The starting design is a 121-residue nanobody set against a bacterial diguanylate cyclase.

Target sequence: MHGRCFTEISDDIFKISKRNATALSILMVDLDKFKAINDTFGHKVGDDVLVQFATILEQALRKSDVSCRFGGGFVVLLPDTNMEGGLKVSENIREKAEQACMYLNSDLKVKYTVSIGVSQIDFTHELNIDKALQRIDEALYIAKNNGRNQVAVK

Starting nanobody: EVQLVESGGGLVQPGGSLRLSCAASGSISGIFTMAWYRQAPGKGRELVAGITIFGRINYADSVKGRFTISRDNAKNTLYLQMNSLRPEDTAVYYCAFSNYHAEEEEDVDYWGQGTLVTVSS

Structure prediction before any mutation:
């Protein structure tokens, strides 16, 4: 799912969550040093890593959750989920990525980690999802600057 | 494939202003990070300012408060407004685009040819 499609779906989910007075959390998940994986092993291996991680992400999410790929990462919407719940989901995703590896052959493997920014939508002060998207981008930046392979909130 | 063309460089006195433009063409729909880098003579290339598609902006400490990065999505153009210019701002300025969440030079996918800014006292 690309950015334009995500914007339409996220606007709908925002409106539904606001109408129902239910919590909504949002994550930005980015594979750490993903360009380096592509540069070292080639884009075919990089694509395989993305597919593996997409499977991990899908298994960690509910059917009601929405994810969309952006570059080397994903943006995730978590309906009916407050900040504490968003943090738990995020840490579960981070741990599963850390434990995963991609075997290229018997002696060659690719390990990767993810960094995650988490926020909860503030329906009192926010008219749409745009400010929350900026907040999780900022949180992700903090996670990466603090050493990667971690979750940060804003 | 993305092509980047910078313009707006030139010679300016200390305290002056310049506005750099970067016109982007090609397959830009996947671009996530847009940035300005600069390279002074004898030095490595350094990040000046970056902006993501979600609007997160970051500046190098040396330019904070003096430079402003912005973009015009309709024209696929990235701008750098440089005010209160100093001799140490003298460098070739490069436009840089990436499909990734680019925080380092190695993360950049596409470079422009550069535009020279000279601030002479």
């Amino acid at each position: 799912m690309h950015g334009r499609c995500f914007t339409e779906i996220s606007d709908d989910i925002f409106k539904i969550s606001k109408r129902n007075a239910t919590a909504l959390s949002i994550l930005m998940v980015d594979l750490d040093k993903f360009k380096a994986i592509n540069d070292t092993f080639g884009h075919k291996v990089g694509d395989d890593v993305l597919v593996q991680f997409a499977t991990i992400l899908e298994q960690a999410l509910r059917k009601s959750d929405v994810s969309c790929r952006f570059g080397g990462g994903f943006v995730v919407l978590l309906p009916d989920t407050n900040m504490e719940g968003g943090l738990k989901v995020s840490e579960n995703i981070r741990e599963k990525a850390e434990q995963a590896c991609m075997y290229l052959n018997s002696d060659l493997k690719v390990k990767y980690t993810v960094s995650i920014g988490v926020s909860q939508i503030d329906f009192t002060h926010e008219l749409n999802i745009d400010k929350a998207l900026q907040r999780i981008d900022e949180a992700l930046y903090i996670a990466k600057n603090n050493g990667r392979n971690q979750v940060a909130v804003k | 494939e993305v092509q980047l063309v910078e313009s707006g460089g030139g010679l300016v006195q200390p305290g002056g202003s310049l506005r750099l433009s970067c016109a982007a063409s090609g397959s830009i729909s996947g671009i996530f990070t847009m940035a300005w880098y600069r390279q002074a003579p004898g030095k490595g290339r350094e990040l000046v300012a970056g902006i993501t598609i979600f609007g997160r902006i970051n500046y190098a400490d040396s330019v904070k408060g003096r430079f402003t990065i912005s973009r015009d999505n309709a024209k696929n153009t990235l701008y750098l407004q440089m005010n209160s210019l100093r001799p140490e701002d003298t460098a070739v300025y490069y436009c840089a685009f990436s499909n990734y969440h680019a925080e380092e030079e190695e993360d950049v996918d596409y470079w422009g040819q550069g535009t020279l800014v000279t601030v002479s006292s």

Numbering runs sequentially along each chain rather than by an antibody scheme. All structures and outcomes here are model predictions, not experimental results.

The binder's CDR2 loop lays Ile53 and Phe54 on a hydrophobic patch formed by the target's Met28, Phe70, Val75 and Leu133. The binder's Thr52, Arg56 and His101 converge on the target's helical Asp137, while CDR3 carboxylates pair with target Lys35 and Arg148. Each step mutates the best binder so far, called the parent sequence.

## Step 1

Problem: What do Y100S and H101N in CDR3 do?

Solution: Predicted binding is improved, and both carry forward. Tyr100 lay against target Phe34 and Lys35 and hydrogen-bonded to Asn38; serine bonds to target Asp30 instead. Asn101 keeps histidine's contacts with target Asp137 and Leu140 and adds a backbone hydrogen bond to Asp30. The binder's Phe32 also settles against target Met28 and Asp137. Smaller polar residues may allow closer seating.

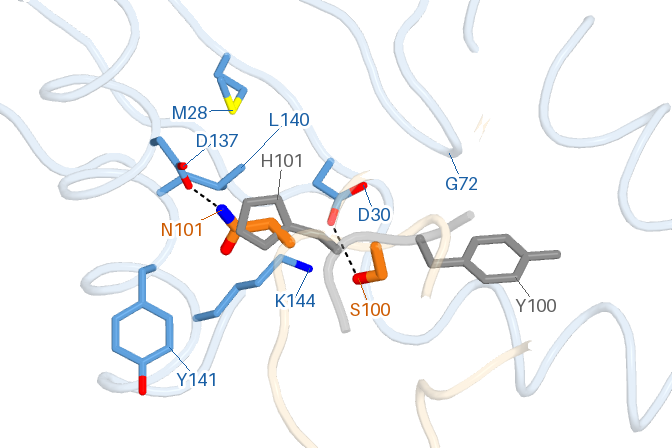
Y100S and H101N near target Asp30, Asp137 and Leu140, with old side chains gray, new ones orange and target residues blue. Only one of the repeated predictions is pictured each time, with dashes for its possible hydrogen bonds; the text goes by what most predictions agree on, which may be fewer bonds.

## Step 2

Problem: How do V108Q and D109Y in CDR3 fare?

Solution: The variant ranks lower. Both original residues only graze target Lys35, as does Tyr109. Gln108 adds packing on target Lys33 and a hydrogen bond to the Lys35 backbone, but the binder's Gly55 loses its backbone bond to target Gln134. These contacts do not clearly explain the drop.

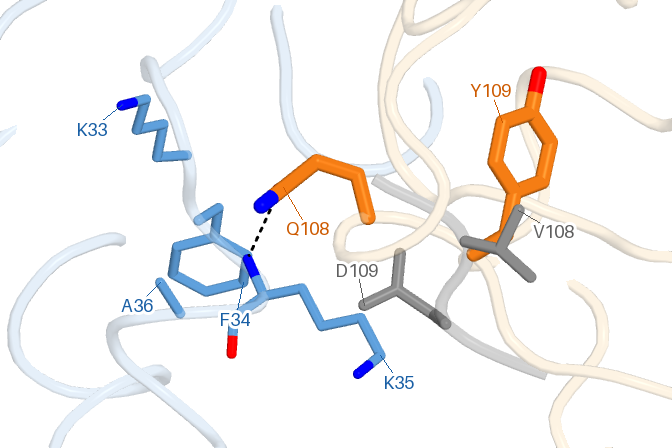
V108Q and D109Y near target Lys33 and Lys35, with the old binder overlaid on the new pose.

## Step 3

Problem: What follows from T52N and F54L in CDR2, with S100T and E103T in CDR3?

Solution: The design scores far below the parent sequence. Asn52 loses threonine's hydrogen bond to target Asp137. Leu54 still reaches target Phe70 and Val75 but no longer Met28 or Leu133, suggesting it underfills the patch. Thr100 drops the bond to target Asp30, and Thr103's packing on target Tyr141 apparently cannot compensate.

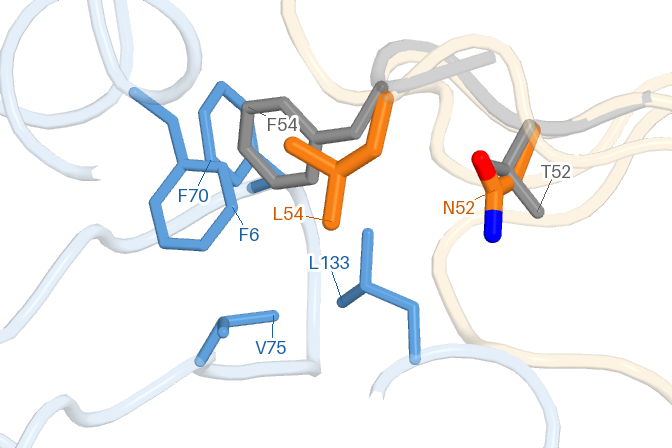
F54L and T52N with target Phe70, Val75 and Leu133, the old binder overlaid on the new pose.

## Step 4

Problem: What about the aromatic mutations F54Y and E103W?

Solution: The variant is predicted to bind more weakly. Tyr54 gains a backbone hydrogen bond to target Gln134 but leaves Phe70 and Val75, perhaps because its hydroxyl suits that greasy surface poorly. Trp103 rests on target Tyr141, yet binder residues 100 and 101 lose their bonds to target Asp30.

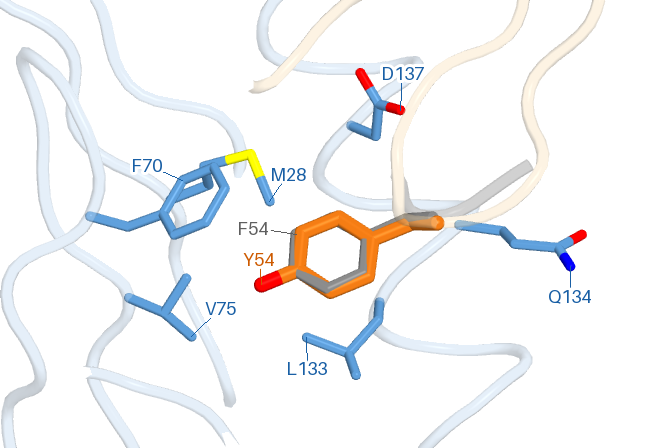
F54Y among target Met28, Phe70, Val75, Leu133 and Gln134.

## Step 5

Problem: How does F32Y in CDR1 fare alongside V108P?

Solution: Predicted binding is reduced. Tyr32 hydrogen-bonds to target Asp137 but gives up Met28, and Pro108 makes no lasting contact. The pose shifts: CDR3 gains salt bridges to target Lys144 and Arg148 while losing its bonds to Asp30, and binder Phe54 leaves target Val75. The new polar contacts seem not to repay those losses.

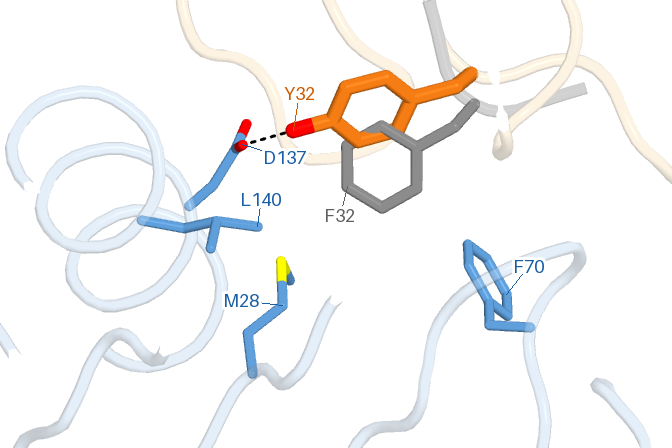
F32Y beside target Met28, Phe70 and Asp137.

## Step 6

Problem: What happens with I53L, R56E, S100F and E103F?

Solution: The variant ranks far lower, with no reliable pose. In the parent sequence, Arg56 forms a salt bridge with target Asp137 and lies along Glu138 and Tyr141, so glutamate there could be repelled. Phe100 also removes the hydroxyl that bonded to target Asp30. Neither explanation is tested alone.

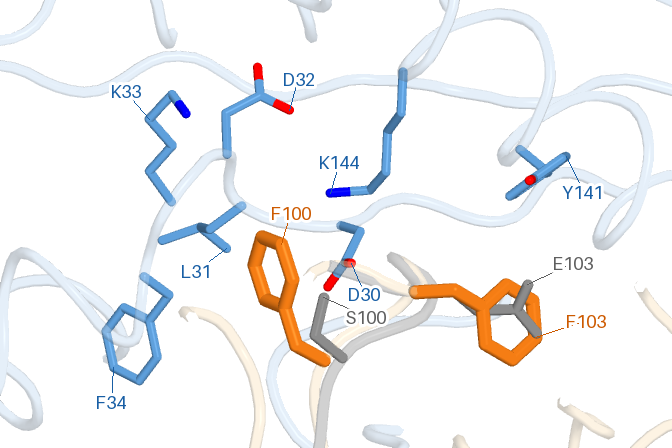
S100F and E103F overlaid on the earlier pose, near target Asp30, Phe34 and Tyr141.

## Step 7

Problem: What is the effect of F32L, F54S, N101H and D109S?

Solution: Predicted binding is greatly reduced, and the model cannot place the binder with confidence. Both phenylalanines that covered target Met28 are gone. Serine in particular is probably too small and polar to replace Phe54.

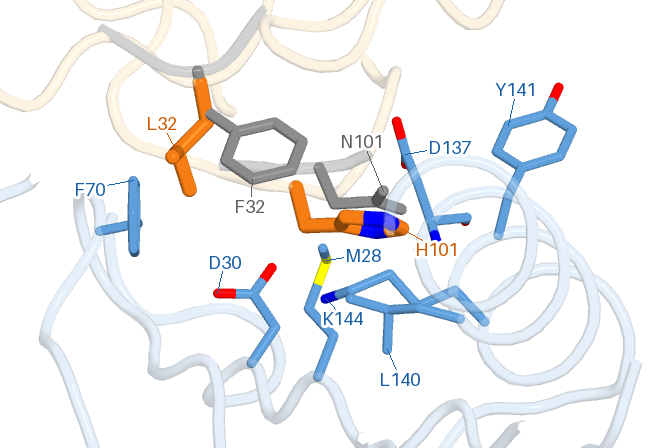
N101H and F32L overlaid on the earlier pose, near target Met28, Phe70 and Asp137.

## Step 8

Problem: How do G30P in CDR1 and N99R in CDR3 compare with the parent sequence?

Solution: They score below it. Pro30 brushes target Gly71 as glycine did, and Arg99 keeps the backbone-to-backbone hydrogen bond with target Gly72. The contacts leave this result unexplained.

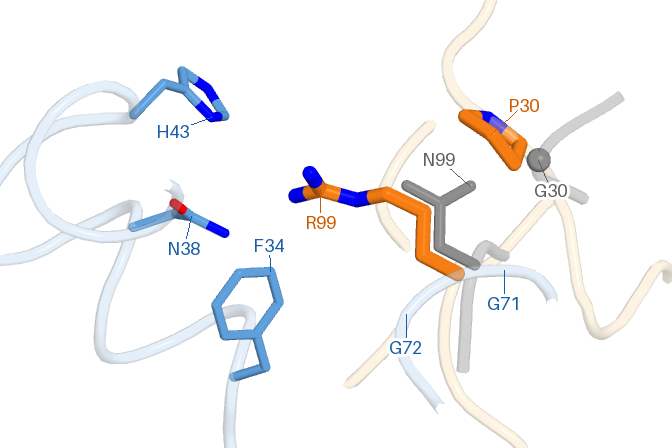
N99R and G30P near target Gly71 and Gly72.

## Step 9

Problem: What do G30N and F32N do in CDR1?

Solution: The design ranks lower. Asn30 rests on target Gly71, but Asn32 gives up the ring's packing on target Met28 and Asp137. The binder's Ile53 and Phe54 also lose target Phe70 and Val75, respectively, suggesting that Phe32 helps seat CDR2.

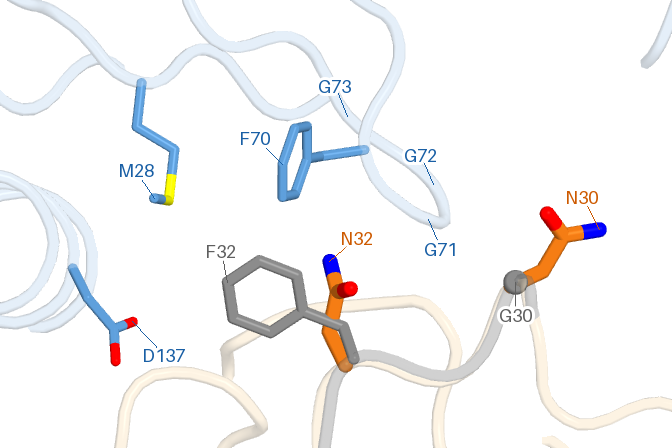
F32N and G30N near target Met28, Phe70 and Gly71.

## Step 10

Problem: How does CDR3 respond to A102S, E104D, E105P and E106D?

Solution: The variant is predicted to bind more tightly and becomes the parent sequence. Asp104 preserves the salt bridge to target Arg148, while the other three touch little or nothing. The binder's Glu103 gains a hydrogen bond to target Tyr141, though Gly55 loses its bond to target Gln134. Proline and shorter acids may steady the loop, but none is tested alone.

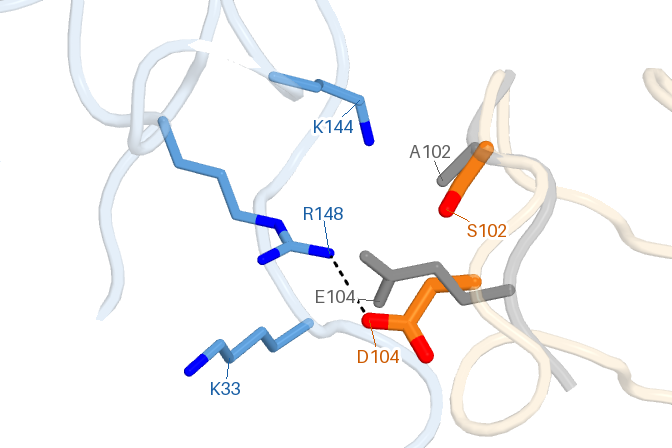
E104D and A102S near target Lys144 and Arg148.

## Step 11

Problem: What comes of G30D, S100A, N101D and D109R?

Solution: Predicted binding is reduced. Ala100 cannot make serine's hydrogen bonds to target Asp30 and Lys144. Asp101 puts a negative charge beside target Asp137, where asparagine hydrogen-bonded, making repulsion plausible. Binder positions 30 and 109 remain peripheral.

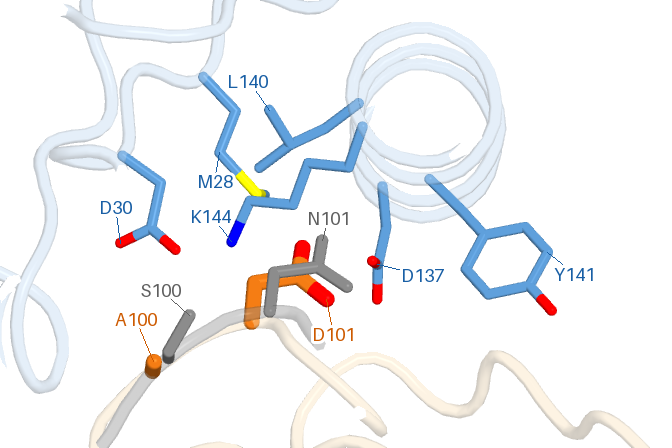
N101D and S100A near target Asp30, Asp137 and Lys144.

## Step 12

Problem: How does S29D in CDR1 fare with E103L, V108I and D109R?

Solution: The design scores above the parent sequence and replaces it. Leu103 gives up glutamate's hydrogen bond to target Tyr141 but keeps the packing, which suits a nonpolar side chain. The binder's Asn101 trades its backbone bond to target Asp30 for a bond to Lys144. The other mutated residues make little or no contact, so credit is uncertain.

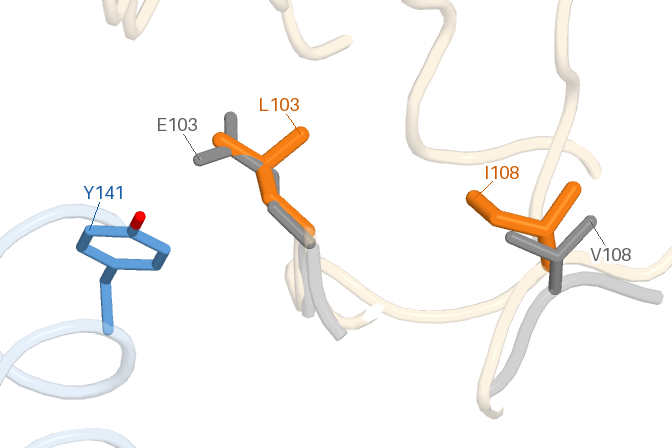
E103L and V108I, with target Tyr141.

## Step 13

Problem: What results from F54V, N58H, N101D and D104E?

Solution: The variant ranks far lower and has no dependable pose. Valine probably cannot span Phe54's hydrophobic patch, and Asp101 would again face the like-charged target Asp137. Asn58, which leaned on target Tyr141, changes too, so the causes cannot be separated.

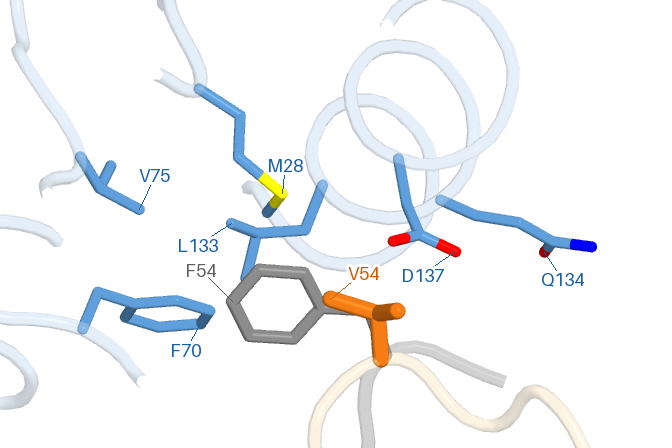
F54V with target Met28, Phe70, Val75 and Leu133.

## Step 14

Problem: What do N101H, L103E, P105E and D106E do?

Solution: The design is predicted to bind much more weakly. His101 touches more of the target than asparagine, but loses the hydrogen bond to target Lys144. Glu103 only skims target Tyr141, and binder Asn58 swaps packing on that ring for a hydrogen bond. Glu106 gains a salt bridge to target Arg148. Poorer cover of the ring and loss of the proline may both contribute.

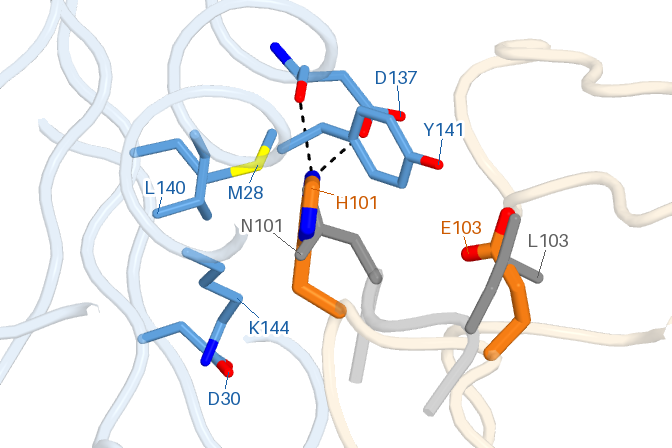
N101H and L103E near target Asp137, Tyr141 and Lys144.

## Step 15

Problem: And N101H with L103D, D104E and R109D?

Solution: This variant scores below the parent sequence. Asp103 packs against and hydrogen-bonds to target Tyr141, and Glu104 keeps the bridge to target Arg148. However, His101 again lacks the bond to target Lys144, and the binder's Phe32 and Asn58 lose packing on target Asp137 and Tyr141, respectively. The bulkier histidine may displace its neighbors.

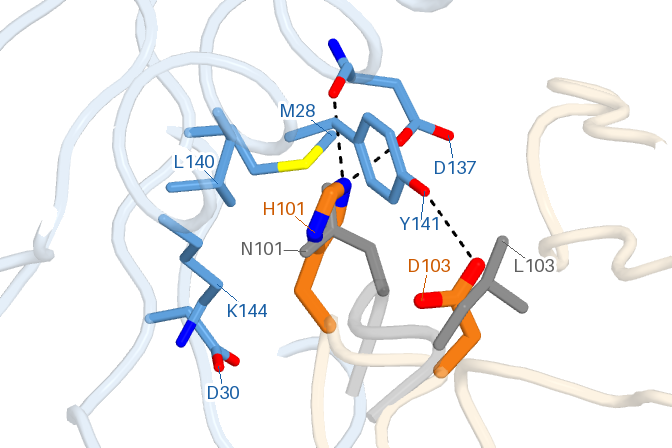
N101H and L103D near target Asp137, Tyr141 and Lys144.

## Step 16

Problem: What is the effect of G55S, R56W, S100G and L103M?

Solution: Predicted binding is sharply reduced, and no trustworthy pose emerges. Tryptophan cannot form Arg56's salt bridge with target Asp137. Serine may also disturb the backbone at Gly55, which bonded to target Gln134.

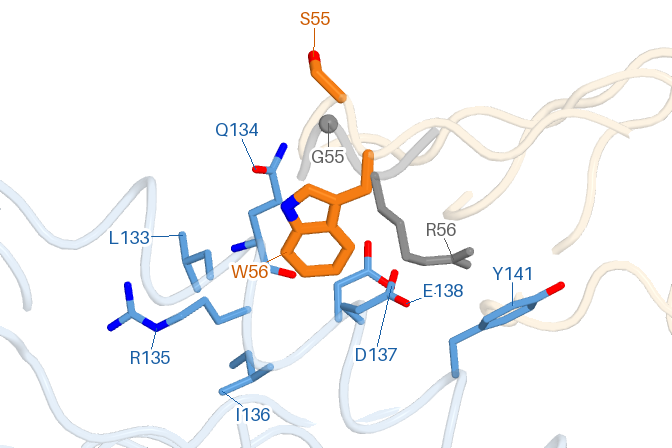
R56W and G55S overlaid on the earlier pose, near target Gln134, Asp137 and Glu138.

## What the target favors

The best design combines the mutations of steps 1, 10 and 12. It ranks far higher than the start and has a confidently predicted interface.

Final nanobody: EVQLVESGGGLVQPGGSLRLSCAASGSIDGIFTMAWYRQAPGKGRELVAGITIFGRINYADSVKGRFTISRDNAKNTLYLQMNSLRPEDTAVYYCAFSNSNSLDPDDIRYWGQGTLVTVSS

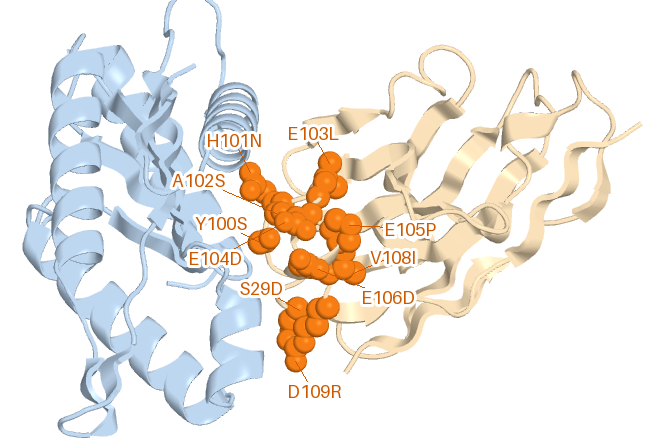
The final complex, with the target pale blue, the binder pale orange and side chains that differ from the start as orange spheres.

Because mutations always come in groups, preferences at single positions are inferences. The predictions favor phenylalanine at binder positions 32 and 54, covering the target's hydrophobic patch around Met28 and Phe70. Around target Asp137, they favor the binder's hydrogen-bonding Thr52, positive Arg56 and compact, neutral Asn101, with a small serine nearby at 100.

The binder's Asn58 and Leu103 cover target Tyr141, and its acidic Asp104 and Asp107 pair with target Arg148. Backbone hydrogen bonds join binder Gly55 to target Gln134 and binder Asn99 to target Gly72.

The predictions disfavor shrinking either phenylalanine or giving it a hydroxyl, removing Arg56, and placing an acid or histidine at 101. Extra polar contacts at the rim do not appear to make up for disturbing this core.